Scientist: How can a small helical binder grip the strands of NEDD1, where greasy side chains lie among polar groups that must give up water on contact?

Target: MVLFDPSHQDHKDVVTCVSFNGNDSYIASGSTSGEIILHSITTNLSSTPFGHGSTQPIQDLKYSSVKKSLMGSVSDSGTVVLWDANTQKPQHTFESAHKAPACGLCFSPANELLFVTVGLDKRIICYDTSSKK

Starting binder: HEQSELEYLRRIMKILQQAAESQKEKMQLVLEIVRNGEEGEGEEKKRRLKREIEKMYLQMFARMDKMLRKLRLLYEYYRRRRRRRRSRSRSHH

Co-folded model of the target and the binder:
């Protein structure tokens, strides 16, 4: 729970990425400390931090526009995770999908069930979300 | 209460401001990797992918800006109410 954080300078670690859910009721933020936090705009409450299980920076994260609770994140570890945002638990984890830091994640506009990650290993990897929920 | 609301709004506005700066740099990095990525038999597909990625980032920036403006208005509303209550309380005693 991060509702009480009165003056901790370390909690102001650089926020690297944000994404809005479909109706702008939540903001997801990722940080250089490897934490992801969901912020409710309607209740003014924030989730407890979650993440890839390491302190490697979260470099990008995105909500899906098609599956309302689906969110993806990538980190410097090269790992890619798909989340159920309602439970904040991973649905799928692609460990070391990139052999260098993963730096970008986008859901395909042509096929909303596909998403793409881009890494410093100069790879562009496409993933299919239709096979597993 | 009102102080808690002001602190939350300030935190969210700071989060959005930091993300906007970081995400602009990220967009340029991602587009560069796509441009220089694996070989160019798909040059038209690379151009399309670059345009789609840029569109997604620009739409995200627009949503961030709109949200930031809404939060600033709400912040000023609570800040003015807080000042009036303080002033009113002092003049009463």
């Amino acid at each position: 729970m991060v509702l009480f954080d009165p003056s901790h300078q370390d909690h102001k670690d650089v926020v690297t990425c944000v994404s809005f859910n479909g109706n702008d009721s939540y903001i997801a933020s990722g940080s250089t400390s490897g934490e992801i936090i969901l912020h409710s705009i309607t209740t003014n409450l924030s989730s407890t931090p979650f993440g890839h299980g390491s302190t490697q920076p979260i470099q990008d994260l995105k909500y899906s526009s098609v599956k309302k609770s689906l969110m993806g994140s990538v980190s410097d570890s090269g790992t890619v995770v798909l989340w159920d945002a309602n439970t904040q638990k991973p649905q799928h984890t692609f460990e070391s999908a990139h052999k260098a830091p993963a730096c970008g994640l986008c859901f395909s506009p042509a096929n909303e069930l596909l998403f793409v990650t881009v890494g410093l290993d100069k790879r562009i990897i496409c993933y299919d979300t239709s096979s597993k929920k | 209460h009102e102080q808690s609301e002001l602190e939350y709004l300030r935190r969210i506005m700071k989060i959005l401001q930091q993300a906007a700066e970081s995400q602009k740099e990220k967009m340029q990095l991602v587009l560069e990797i796509v441009r220089n990525g694996e070989e160019g038999e798909g040059e038209e597909k690379k151009r399309r992918l670059k345009r789609e990625i840029e569109k997604m980032y620009l739409q995200m920036f627009a949503r961030m800006d709109k949200m930031l403006r809404k939060l600033r208005l709400l912040y000023e509303y609570y800040r003015r109410r807080r000042r009036r209550r303080r002033s009113r309380s002092r003049s009463h005693h």

Colleague: It has to cover the greasy patches and find partners for the polar groups. All structures and outcomes here are computed, not measured. Each mutant is compared with the template, the best design so far.

Scientist: What do A19I and L29M do?

Colleague: The mutant comes out behind in the prediction. I19 touches more of the target's V15 to V18 stretch, but the binder's Q18 and S22 lose their backbone hydrogen bonds there, suggesting crowding. M29 also lets go of target L120.

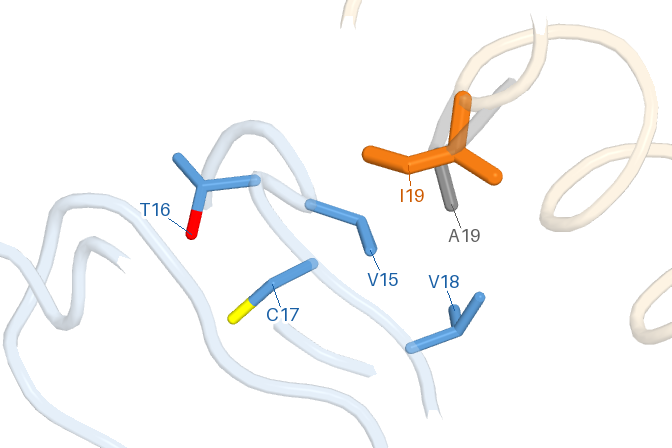
A19I beside target V15 to V18, with the old side chain gray, the new orange and target residues blue. Here and below, any dashes link polar atoms that lie close in one sampled model; the text follows the consensus of the predictions, so the two can differ.

Scientist: What about Y8F, K26R and G37A?

Colleague: This ranks better and becomes the template. F8 gives up tyrosine's hydrogen bonds but adds contact with target H39 and I41. R26 gains a hydrogen bond to the backbone of target C103, and A37 reaches target I124. Any of these could contribute.

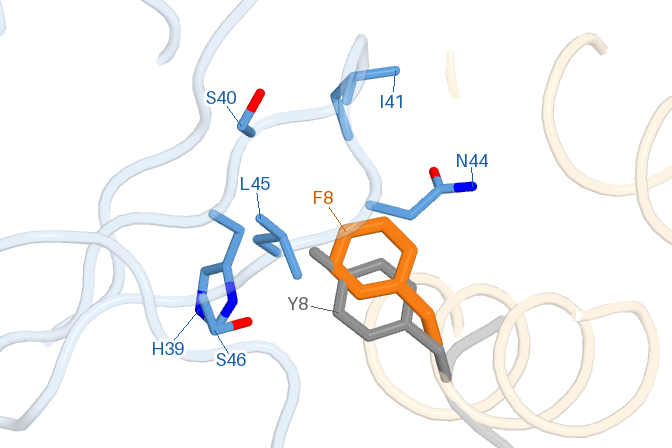
Y8F near target H39, I41, N44 and L45.

Scientist: And L16V, Q23R and V30A?

Colleague: The model finds binding less likely. V16 keeps target F20 but loses V18 and I27, R23 leaves target C17, and A30 hardly reaches target V118. The shorter hydrophobic side chains probably leave gaps.

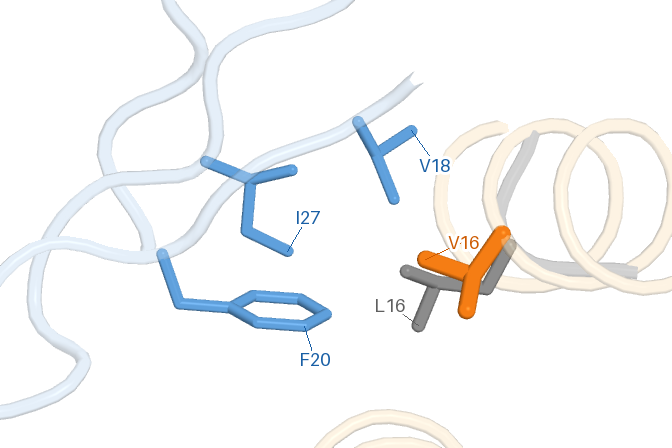
L16V with target V18, F20 and I27.

Scientist: How do F8W, R11H and I12Q fare?

Colleague: They rank far worse, and the model cannot place the binder reliably. In the template, F8 and I12 lie against target H39, while R11 pairs with target D10. Added bulk, lost charge or new polarity could each be responsible.

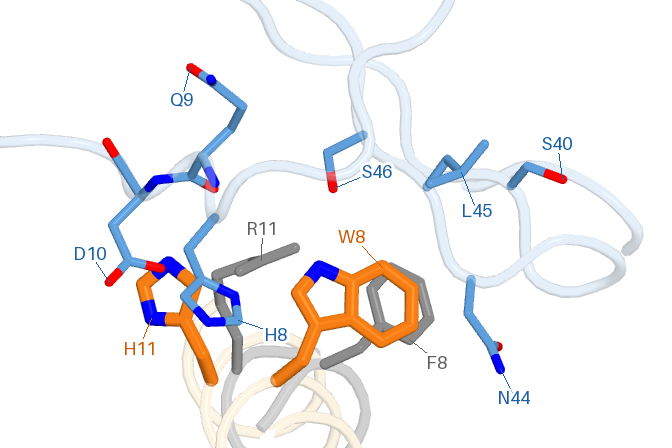
F8W and R11H, laid onto the template's pose, near target D10, N44 and L45.

Scientist: What happens with R63Y and M64Y?

Colleague: They are predicted to destabilize the complex. Both tyrosines touch target F20, and Y64 hydrogen-bonds to the backbone of target V18. However, R63's salt bridge with target D24 becomes a plain hydrogen bond, which may be a poor trade.

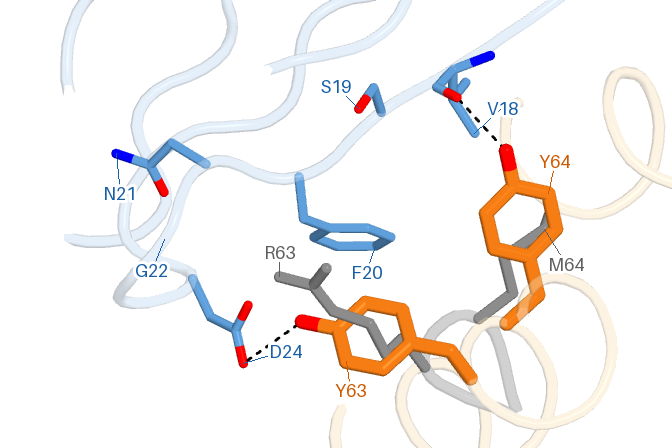
R63Y and M64Y around target V18, F20 and D24.

Scientist: And A19M, I33R and E52V?

Colleague: The mutant falls far behind, with no trustworthy predicted pose. A19 sat against target C17 and V18, I33 against target V118, and E52 only grazed target P109. Crowding at 19 or a charge against hydrophobic surface at 33 are plausible causes.

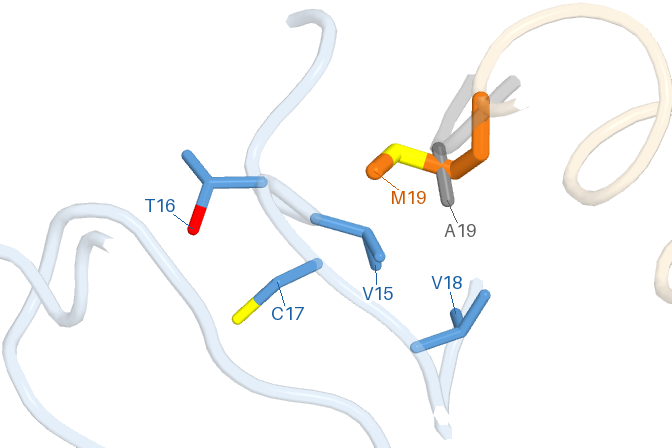
A19M beside target C17 and V18.

Scientist: What of L16K, Q18K and E52L?

Colleague: Binding is far less likely by the model, and the pose is uncertain. Lysine replaces the leucine nestled among target V18, F20 and I27, where burying a charge should be costly. Q18's hydrogen bond to target V15 is also at stake.

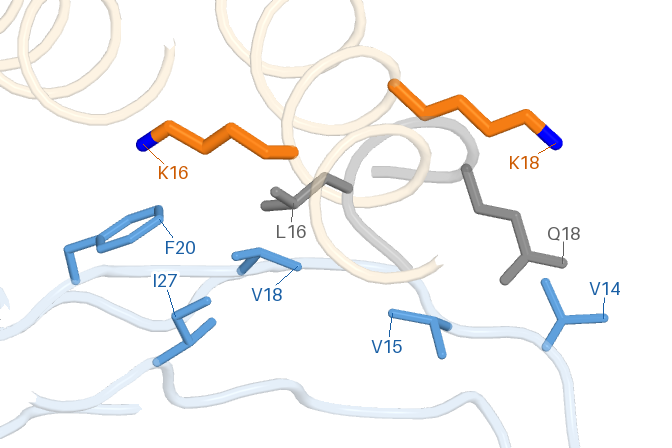
L16K and Q18K near target V15, V18, F20 and I27.

Scientist: Suppose the changes are S4H and E52Q?

Colleague: That comes out ahead in the prediction and is the new template. Unlike serine, H4 reaches the target, hydrogen-bonding to its N44 backbone. Neutral Q52 settles against target P109. Both may help secure the interface's edges.

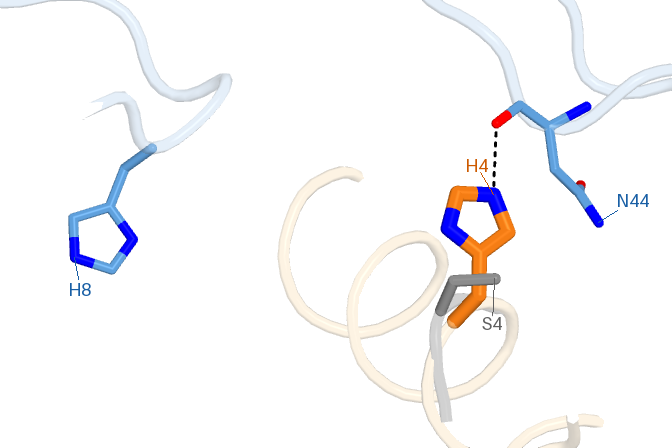
S4H near target H8 and N44.

Scientist: How about L29I, V34A and R63L?

Colleague: These rank far worse. I29 draws back from target C103 and L120, and A34 from target I124. L63 keeps target F20 but loses arginine's bonds to N21 and D24. Looser packing and lost polar pairing probably add up.

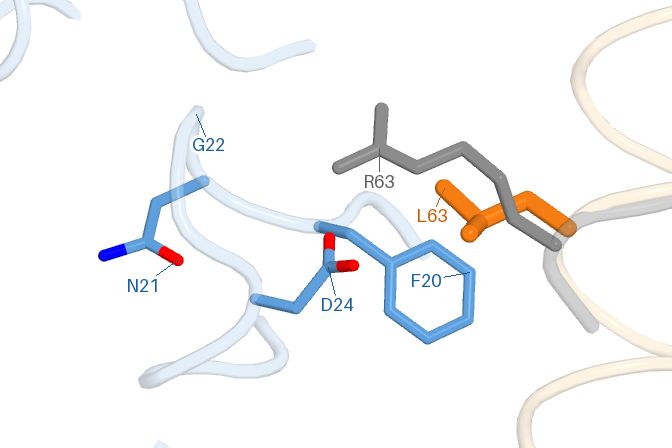
R63L with target F20, N21 and D24.

Scientist: And E39N, M64I and L74R?

Colleague: They are predicted to stabilize the complex, so the template takes them on. N39 and R74 hydrogen-bond to the target backbone at I124 and I41 respectively, where their predecessors had no lasting contact. I64 covers target V18 and F20 as methionine did. The added bonds may explain the gain.

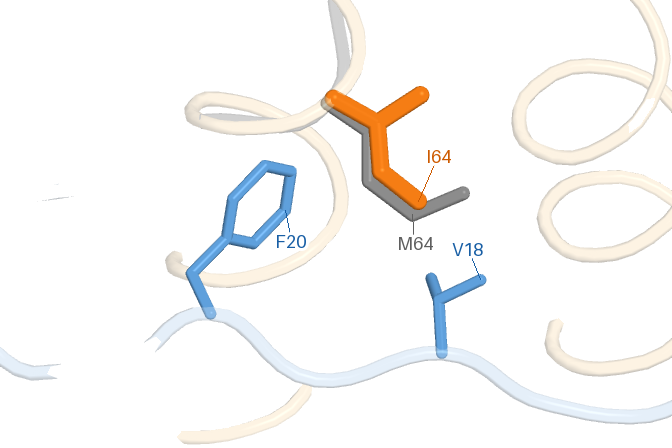
M64I against target V18 and F20.

Scientist: What do R11S, S22A and I53M bring?

Colleague: The ranking is about level, so the template stays. S11 trades contact with target Q9 for a hydrogen bond to D10. A22 still touches target T16 without serine's hydrogen bond, and M53 keeps target C106. Small gains and losses may cancel.

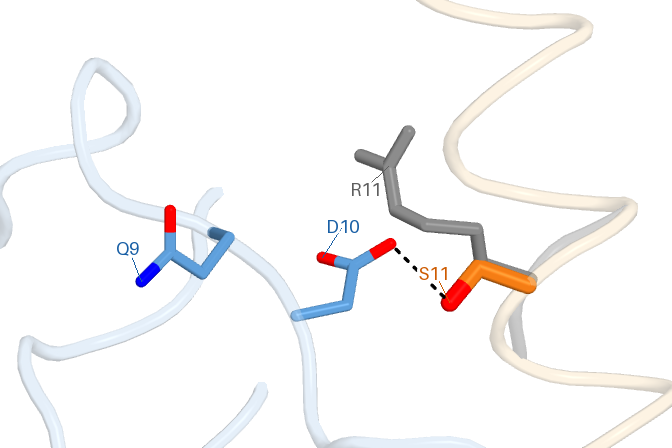
R11S beside target Q9 and D10.

Scientist: What about F8A, A19G and R74Q?

Colleague: This mutant comes out behind in the prediction. A8 loses target L45, G19 scarcely touches the target strand, and Q74 drops the bond to target I41. Glycine may also loosen the helix.

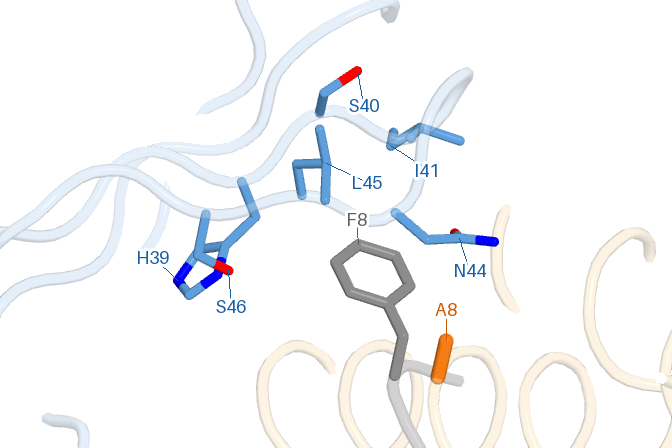
F8A near target N44 and L45.

Scientist: And E5A, F8M and Q23R?

Colleague: The model rates binding far less likely. A5 and the binder's H4 lose their hydrogen bonds to target N44, and M8 loses target L45. R23 adds a bond to the backbone of target Q59, apparently too little to compensate.

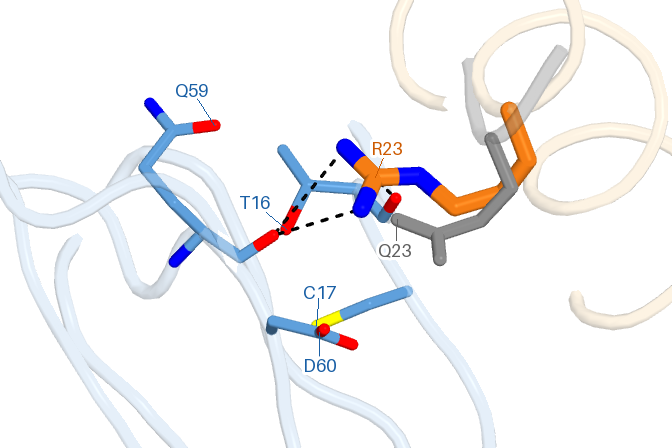
Q23R among target T16, C17 and Q59.

Scientist: Where do F8L and A37L land?

Colleague: Far behind in the prediction. L8 loses target L45, and the binder's H4 again loses its bond, although L37 adds contact with target R123. A flat ring may fit position 8 best, but these contacts don't explain why the drop exceeds that of the mutant carrying F8A.

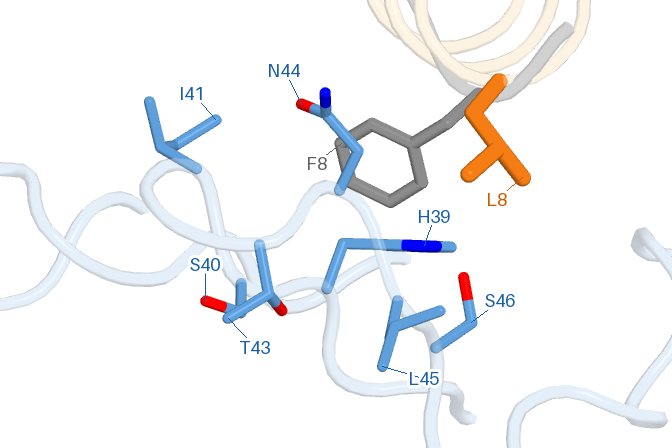
F8L beside target N44 and L45.

Scientist: How do E5R, I12K and E38R compare?

Colleague: They rank worse. R5 loses the hydrogen bond to target N44, while K12 still touches target H39. R38 gives up glutamate's salt bridge and backbone bond with target K122, plausibly because like charges repel.

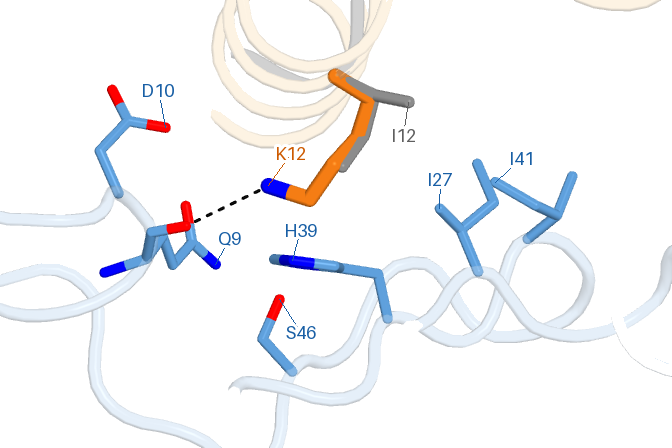
I12K near target I27, H39 and I41.

Scientist: And I15L, L16D and I64V?

Colleague: They are predicted to destabilize the complex greatly. L15 gains target S29 and H39, but D16 loses target F20 and I27, and V64 loses target V18. A short, charged side chain probably suits this hydrophobic patch poorly.

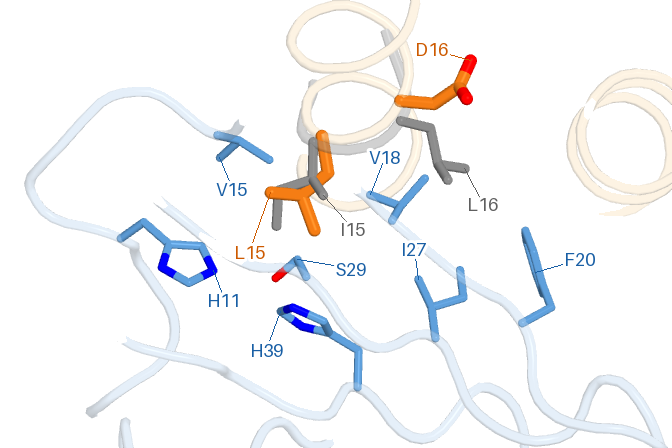
I15L and L16D near target V15, V18, F20 and I27.

Scientist: Which design is best overall?

Colleague: The one carrying S4H, Y8F, K26R, G37A, E39N, E52Q, M64I and L74R. It ranks far better than the start, and its predicted interface is confident.

Final binder: HEQHELEFLRRIMKILQQAAESQKERMQLVLEIVRNAENGEGEEKKRRLKRQIEKMYLQMFARIDKMLRKLRLRYEYYRRRRRRRRSRSRSHH

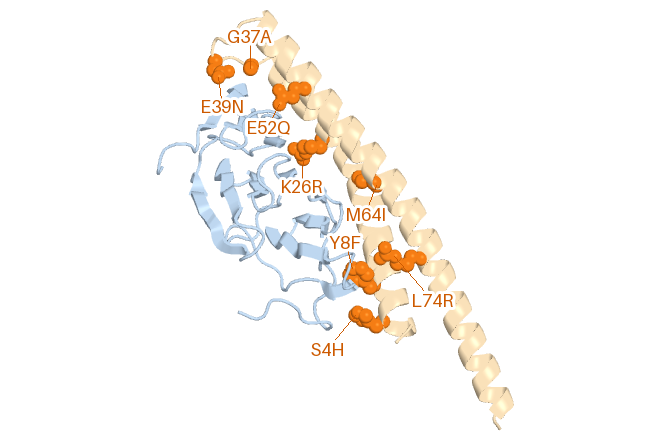
The final complex, target pale blue and binder pale orange, with side chains that differ from the start as orange spheres.

Scientist: So what does this target want?

Colleague: Changes came in groups, so individual roles are inferred. The predictions favor hydrophobic cover in two places: binder L16 and I64 over target V18 and F20, and binder L29, V30, I33 and V34 across target C103, V118, L120 and I124. They also favor phenylalanine at binder position 8 and a small alanine at 19.

Around these, they favor polar partners: binder H4 and E5 for target N44, R26 for target Q59 and C103, E38 for target K122, R63 for target D24, and N39 and R74 for exposed target backbone. They argue against charge at binder positions 16 or 33, bulk at 19, trimming the hydrophobic side chains, and breaking either salt bridge.